The target is glycine cleavage system protein H from a Gammaproteobacteria bacterium: MPDRHSWLPSDRVYDSESYLWVKSEPDTEYLQVGIGSPAVESLGELAYLTLAEPGSQVVRGQSVGSMEAAKMTGDIVSPVSGTIVNRNESALENPRMVSTDPYGAGWLLAIEPLSWTTESSQLHDSDSLFELLPVDLRGQHNDA

The starting design is an 89-residue minibinder: GYRERIERVERKLRETGADERYRRAFRFVLQFLRESPGPESEAYLAELEELAETGRIDSPEGRRIVQRIQLQVLFLDPELAARIRRRVR

Folding the sequences together gives this model.
Amino acid sequence: MPDRHSWLPSDRVYDSESYLWVKSEPDTEYLQVGIGSPAVESLGELAYLTLAEPGSQVVRGQSVGSMEAAKMTGDIVSPVSGTIVNRNESALENPRMVSTDPYGAGWLLAIEPLSWTTESSQLHDSDSLFELLPVDLRGQHNDA
Amino acid sequence: GYRERIERVERKLRETGADERYRRAFRFVLQFLRESPGPESEAYLAELEELAETGRIDSPEGRRIVQRIQLQVLFLDPELAARIRRRVR
Repeated sequence: MPDRHSWLPSDRVYDSESYLWVKSEPDTEYLQVGIGSPAVESLGELAYLTLAEPGSQVVRGQSVGSMEAAKMTGDIVSPVSGTIVNRNESALENPRMVSTDPYGAGWLLAIEPLSWTTESSQLHDSDSLFELLPVDLRGQHNDA
Repeated sequence: GYRERIERVERKLRETGADERYRRAFRFVLQFLRESPGPESEAYLAELEELAETGRIDSPEGRRIVQRIQLQVLFLDPELAARIRRRVR
């Protein structure tokens, strides 16, 4: 099992319902969005991925894509409101990379946020998200 | 009782026009509740009952809740979840 800091990196925030992560891009006002390790573990390896096109306006809680994976299928639900300014075309061509490198090359969308000051308060840092997880699962990812 | 509550939610799901992918996900969750009673499953059932009572099973909020529960039950009991997934098609 990866340690807690590899499993839930501290350089971003997380949605507690979807386990998607949100990270500010350096030198821009854009936010990157991707799938966090807890969701990747539940999903298994991704086989199919769809994402809304750049230029789309989205609202927090709106479906902006879909995924089919070994253990479940699901929607990609945007954790923030704004305009999609980029999407990861490599991930669309090779969804497996989302499963193997979810915090790096496996990012999904870049969004120019509309309401980040307000909406960021509804997301969790790594420590806060970790405390919301079931106790048995927390024990699997403790710093030892 | 607990199982009758699950059956009521399942009947409400059948009354929706939801697509088969979502229905399978929802039935997967309901079967997990049948096979793994306990405090977590009671809380999940209460959420699903609220969706059913308020007509929100096939709503954006309902779909998000069901997806979260799927993610969480796969954490809580991966072996049971895998067995159920093979049966719930």

The target's site includes a helical stretch from Pro38 to Leu43, nearby Glu17, Ser18 and Tyr19, a run from Lys71 to Val77, and Pro134 and Leu137. The binder meets it mainly with its fourth helix. All structures and binding effects here are computed, not measured, and may be mistaken.

## Mutant 1

What's the binding outcome of Arg21His, Arg68Lys and Leu71Glu?

Prediction: A large reduction from the starting design, with no reliable bound structure. Binder Arg21, in helix 2, and Arg68 originally form salt bridges with target Asp75 and Glu17, respectively. Binder Leu71 nestles among target Ser18, Tyr19, Ala39, Ser42 and Met72. Burying a charge there is probably costly, though the swaps cannot be separated.

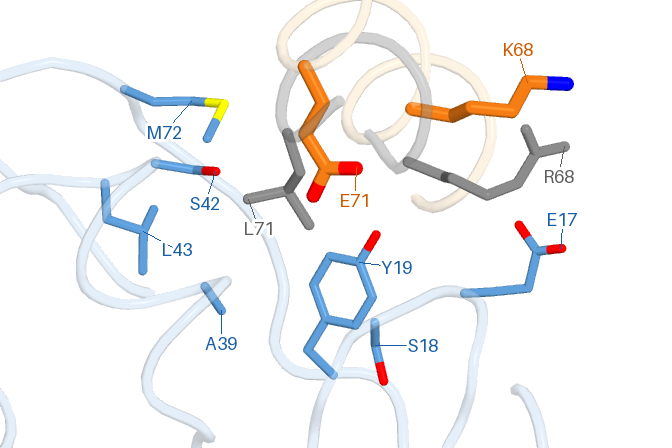
Leu71Glu and Arg68Lys near target Glu17, Tyr19 and Met72, with old side chains gray, new ones orange and target residues blue. Dashes in these pictures mark polar contacts in a single prediction; the text goes by what most predictions agree on, which may be fewer bonds.

## Mutant 2

What would you expect Gln67Tyr to do to binding strength?

Prediction: Probably weaken it. Binder Gln67, in helix 4, lies against target Gly74 and hydrogen-bonds to the Asp75 backbone. Tyrosine reaches target Asp75 and Val77, but binder Arg64 loses its hydrogen bond to the target's Gly61 backbone. The ring may be too bulky here.

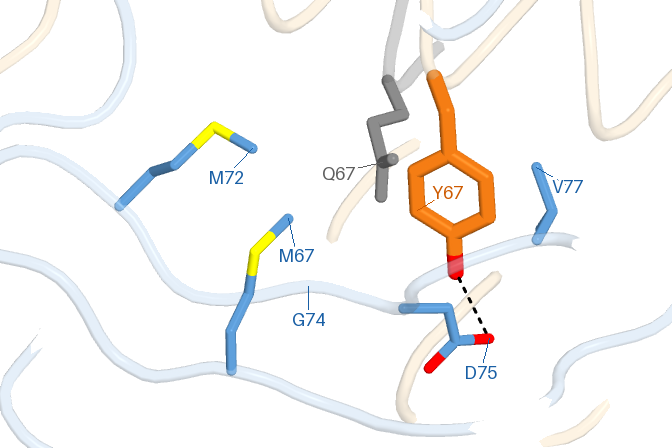
Gln67Tyr beside target Gly74, Asp75 and Val77.

## Mutant 3

How would Arg21His, Gln67Glu and Leu71Lys change the interaction?

Prediction: They would weaken it greatly, leaving no dependable placement. Binder position 71 again carries a charge into largely nonpolar surroundings, while Glu67 may repel target Asp75, now without its arginine partner. Any of these could contribute.

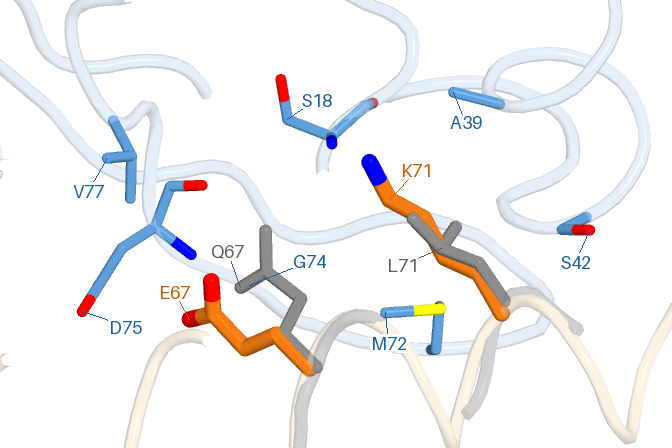
Leu71Lys and Gln67Glu, laid onto the earlier design's pose, near target Ser42, Met72 and Asp75.

## Mutant 4

What's the binding outcome of Arg21Ile, Arg68Phe and Phe75Tyr?

Prediction: A reduction. Binder Phe75, in helix 4, touches only target Leu137. Tyrosine adds contact with target Tyr19 and Pro134, plus hydrogen bonds to Ser42 and the Pro38 backbone. However, both replaced arginines lose their salt bridges, and binder Leu71 loses its backbone hydrogen bond to target Ser42. These losses may outweigh the gains.

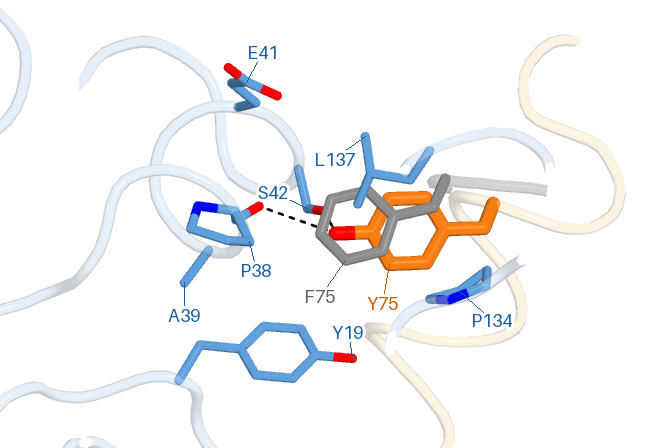
Phe75Tyr among target Tyr19, Pro38, Ser42 and Leu137.

## Mutant 5

What, if anything, should Arg68Ser do to binding strength?

Prediction: Probably weaken it sharply, as no convincing complex forms. Binder Arg68 both rests against target Glu17 and pairs with its charge. Serine may be too small to maintain useful contact.

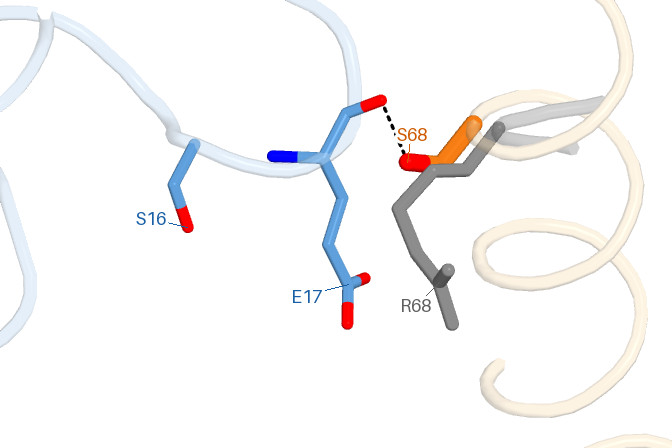
Arg68Ser beside target Ser16 and Glu17.

## Mutant 6

How would Arg64Glu, Leu74Arg and Arg85Glu change the interaction?

Prediction: They would weaken it severely, with no trustworthy binding position. Binder Arg64 originally touches target Gly61 and Val77, Leu74 covers target Ser42 and Met72, and Arg85, in helix 5, hydrogen-bonds to the target's Lys71 backbone. Glutamate cannot donate the arginines' hydrogen bonds, and a charge probably suits Met72 poorly.

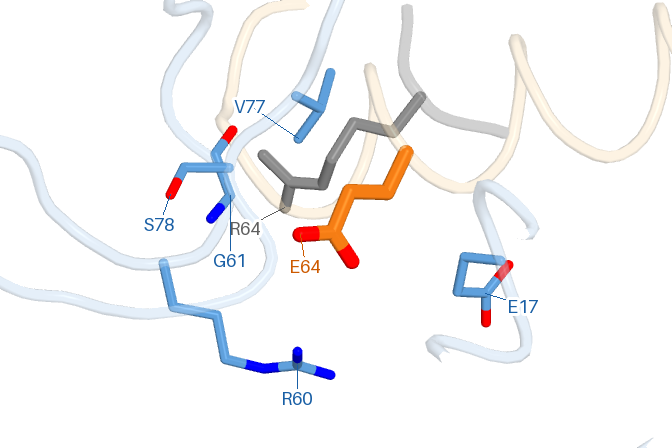
Arg64Glu near target Glu17, Gly61 and Val77.

## Mutant 7

What's the binding outcome of Arg85Gln?

Prediction: No meaningful shift. Glutamine rests less on target Lys71 but keeps the hydrogen bond to its backbone, suggesting that a positive charge is unnecessary. The starting design remains the current lead.

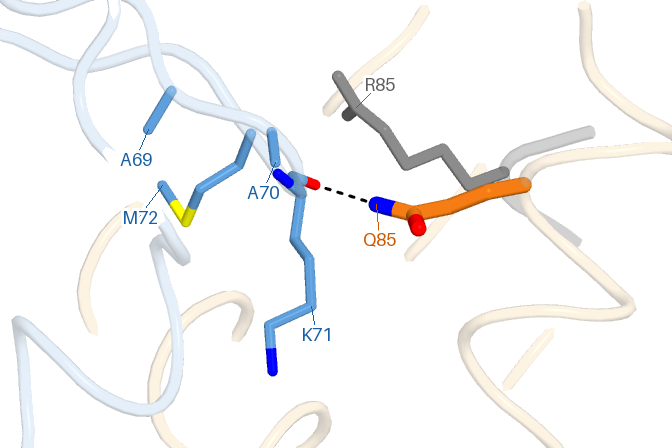
Arg85Gln beside target Ala70, Lys71 and Met72.

## Mutant 8

What would you expect Phe75Leu to do to binding strength?

Prediction: Probably strengthen it greatly. Leucine keeps phenylalanine's contact with target Leu137 and adds Pro38 and Glu41. A smaller, flexible hydrophobic side chain seems to settle better against this target helix. This mutant becomes the current lead.

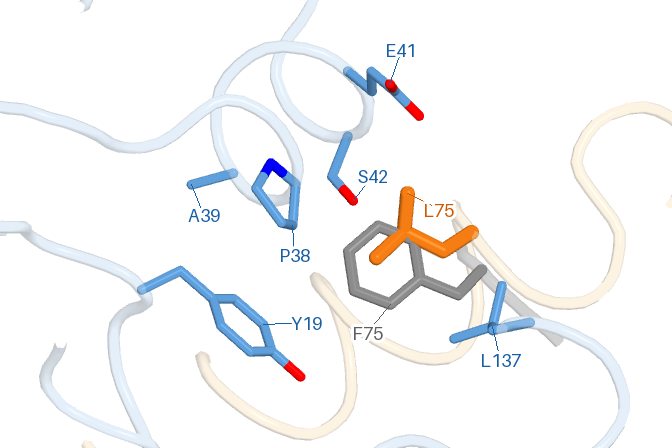
Phe75Leu among target Pro38, Glu41 and Leu137.

## Mutant 9

How would Arg21Tyr, Arg68Asn and Leu71Tyr change the interaction?

Prediction: They would strengthen it. Binder Tyr71 keeps leucine's contacts and also reaches target Leu43, perhaps filling the pocket better. In the current lead, binder Arg68 merely touches target Glu17, whereas Asn68 also hydrogen-bonds to its backbone. Binder Tyr21 makes no lasting contact, giving up arginine's contacts with target Glu68 and Thr73. No single swap can be credited, and all three join Leu75 in the current lead.

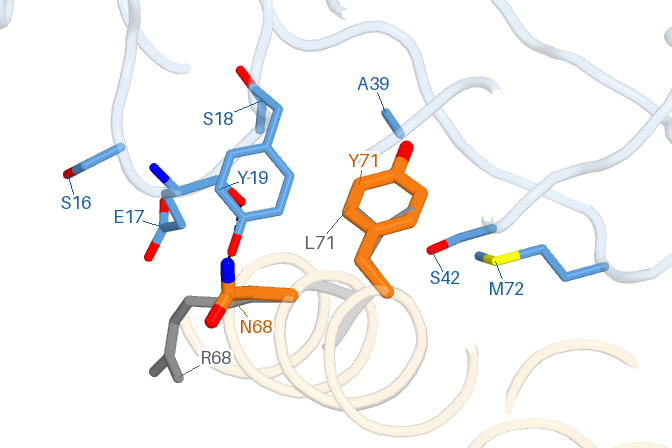
Leu71Tyr and Arg68Asn near target Glu17, Tyr19, Ser42 and Met72.

## Mutant 10

What's the binding outcome of Tyr71Asn?

Prediction: A large reduction, with no credible docked structure. Small, polar asparagine probably cannot fill the space between target Tyr19, Leu43 and Met72. This single swap shows how much the modelled interface depends on binder position 71.

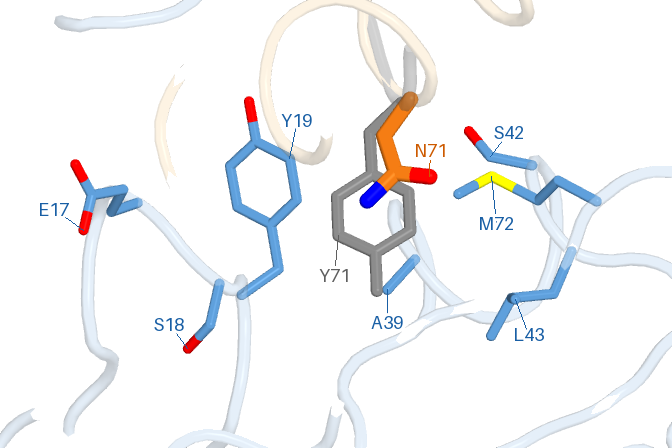
Tyr71Asn, laid onto the earlier design's pose, among target Tyr19, Leu43 and Met72.

## Mutant 11

What, if anything, should Leu74Gly do to binding strength?

Prediction: Probably weaken it greatly. Binder Leu74 covers target Ser42, Lys71 and Met72, whereas glycine only grazes Ser42, and the binder shifts. Glycine removes hydrophobic contact and may also loosen helix 4.

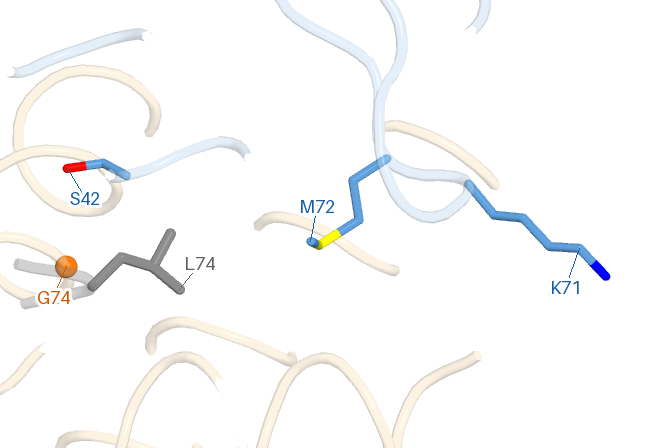
Leu74Gly beside target Ser42, Lys71 and Met72.

## Mutant 12

How would Glu40Arg, Gln67Asn and Gln72Asn change the interaction?

Prediction: They would weaken it. Replacing binder Glu40, in helix 3, removes a like charge near target Asp136, but arginine finds no steady partner. Binder Asn67 keeps the hydrogen bond to the target's Asp75 backbone yet leaves Gly74, while Asn72 trades contact with target Pro134 for a hydrogen bond to Tyr19. The binder moves, perhaps to accommodate the shorter side chains.

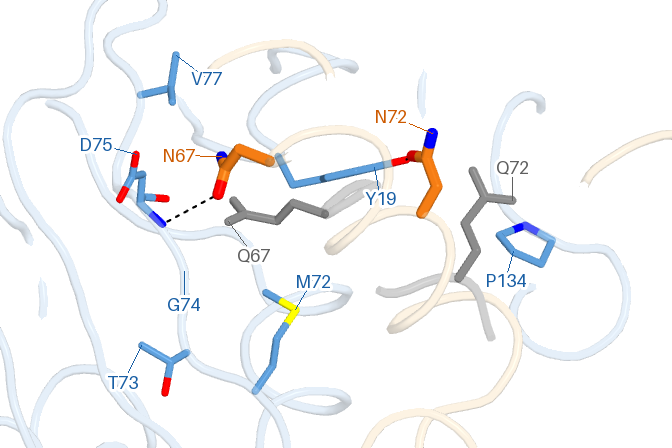
Gln67Asn and Gln72Asn near target Tyr19, Gly74, Asp75 and Pro134.

## Mutant 13

What's the binding outcome of Asn68Arg, Gln70Lys and Tyr71Phe?

Prediction: A large reduction. Binder Arg68 forms a salt bridge with target Glu17, and Lys70 touches target Met72 as glutamine does. Binder Phe71, however, loses Met72 and the backbone hydrogen bond to target Ser42 as the binder shifts. Tyrosine's hydroxyl may help seat the ring, but the other swaps could equally be responsible.

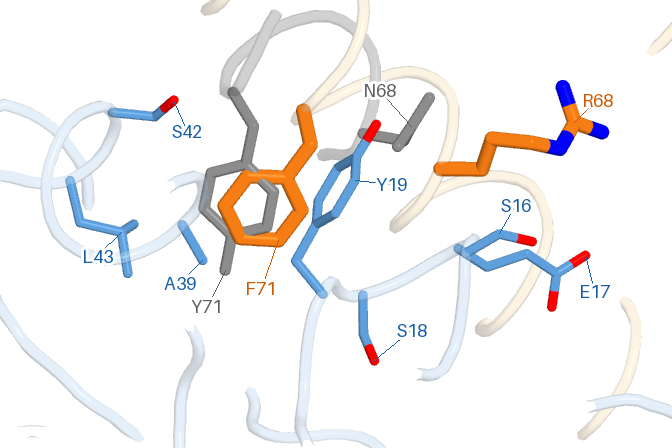
Tyr71Phe and Asn68Arg near target Glu17, Tyr19, Ser42 and Leu43.

## Mutant 14

What would you expect Leu75Ile to do to binding strength?

Prediction: Probably weaken it drastically, with no reliable complex. Isoleucine matches leucine in size but branches next to the backbone, which may spoil the fit against target Pro38, Glu41 and Leu137 and is less favorable in a helix.

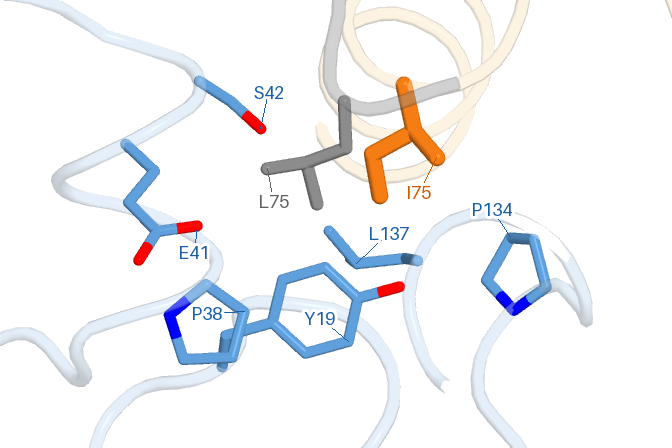
Leu75Ile among target Pro38, Glu41 and Leu137.

## Mutant 15

How would Gln67Ile change the interaction?

Prediction: It would weaken it greatly. Isoleucine cannot make glutamine's hydrogen bond to the target's Asp75 backbone, and it leaves Gly74 for Ser18. The binder shifts, and its Tyr71 loses the backbone hydrogen bond to target Ser42. Glutamine's shape and polar tip both seem to matter.

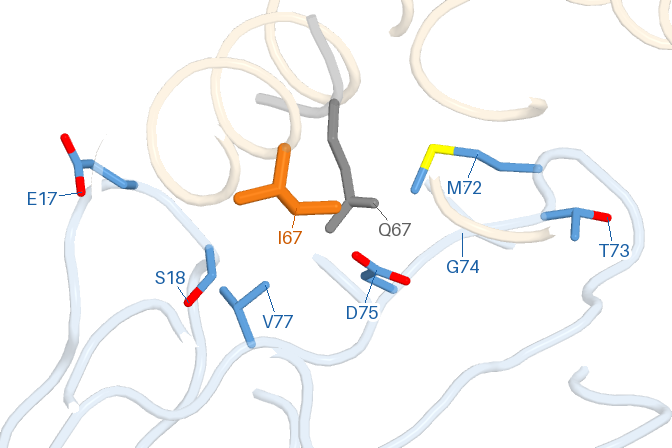
Gln67Ile near target Ser18, Gly74 and Asp75.

## Mutant 16

What's the binding outcome of Gln67Arg, Gln72Met and Leu76Ala?

Prediction: A large reduction, without a believable bound arrangement. Arginine may overreach the spot beside target Gly74, methionine alters the contact with target Pro134, and alanine probably uncovers Pro134 and Leu137. Their separate effects are unknown.

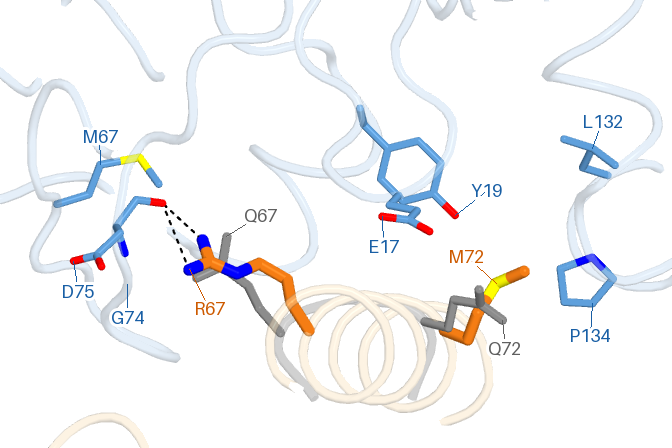
Gln67Arg and Gln72Met near target Gly74, Asp75 and Pro134.

## What this target wants

The best design is mutant 9, carrying Arg21Tyr, Arg68Asn, Leu71Tyr and Phe75Leu, with a confidently modelled interface and far better predicted binding than the start: GYRERIERVERKLRETGADEYYRRAFRFVLQFLRESPGPESEAYLAELEELAETGRIDSPEGRRIVQNIQYQVLLLDPELAARIRRRVR

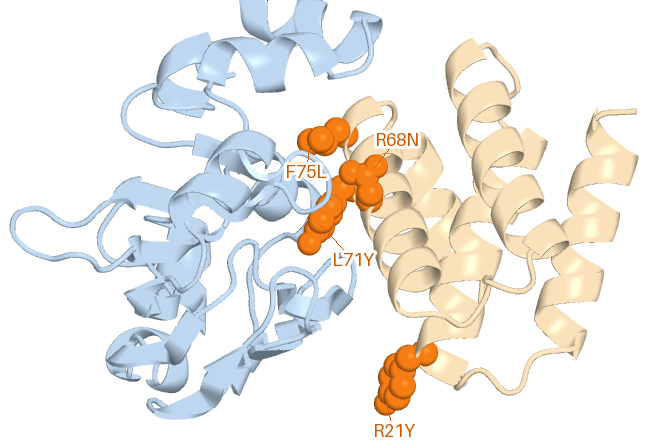
The final complex, with the target pale blue, the binder pale orange and side chains that differ from the start as orange spheres.

The predictions favor a hydrophobic core on the binder's fourth helix. Position 71 needs a large, uncharged side chain, with tyrosine spanning target Tyr19, Leu43 and Met72 in the best design. Leucine suits position 74, over target Met72, and clearly outperforms phenylalanine and isoleucine at 75, against target Pro38, Glu41 and Leu137. Binder Leu76 covers target Pro134 and Leu137, though it is never tested alone.

Around this core, the predictions favor polar side chains that reach the target's backbone: Gln67 to Asp75, Asn68 to Glu17 and, on less direct evidence, Arg64 to Gly61. Position 85 accepts arginine or glutamine, and 21 need not touch the target.

They argue against small polar or charged residues at binder position 71, glycine at 74, serine at 68 and replacing Gln67. Added hydrogen bonds or salt bridges do not guarantee better predicted binding when the central fit is disturbed.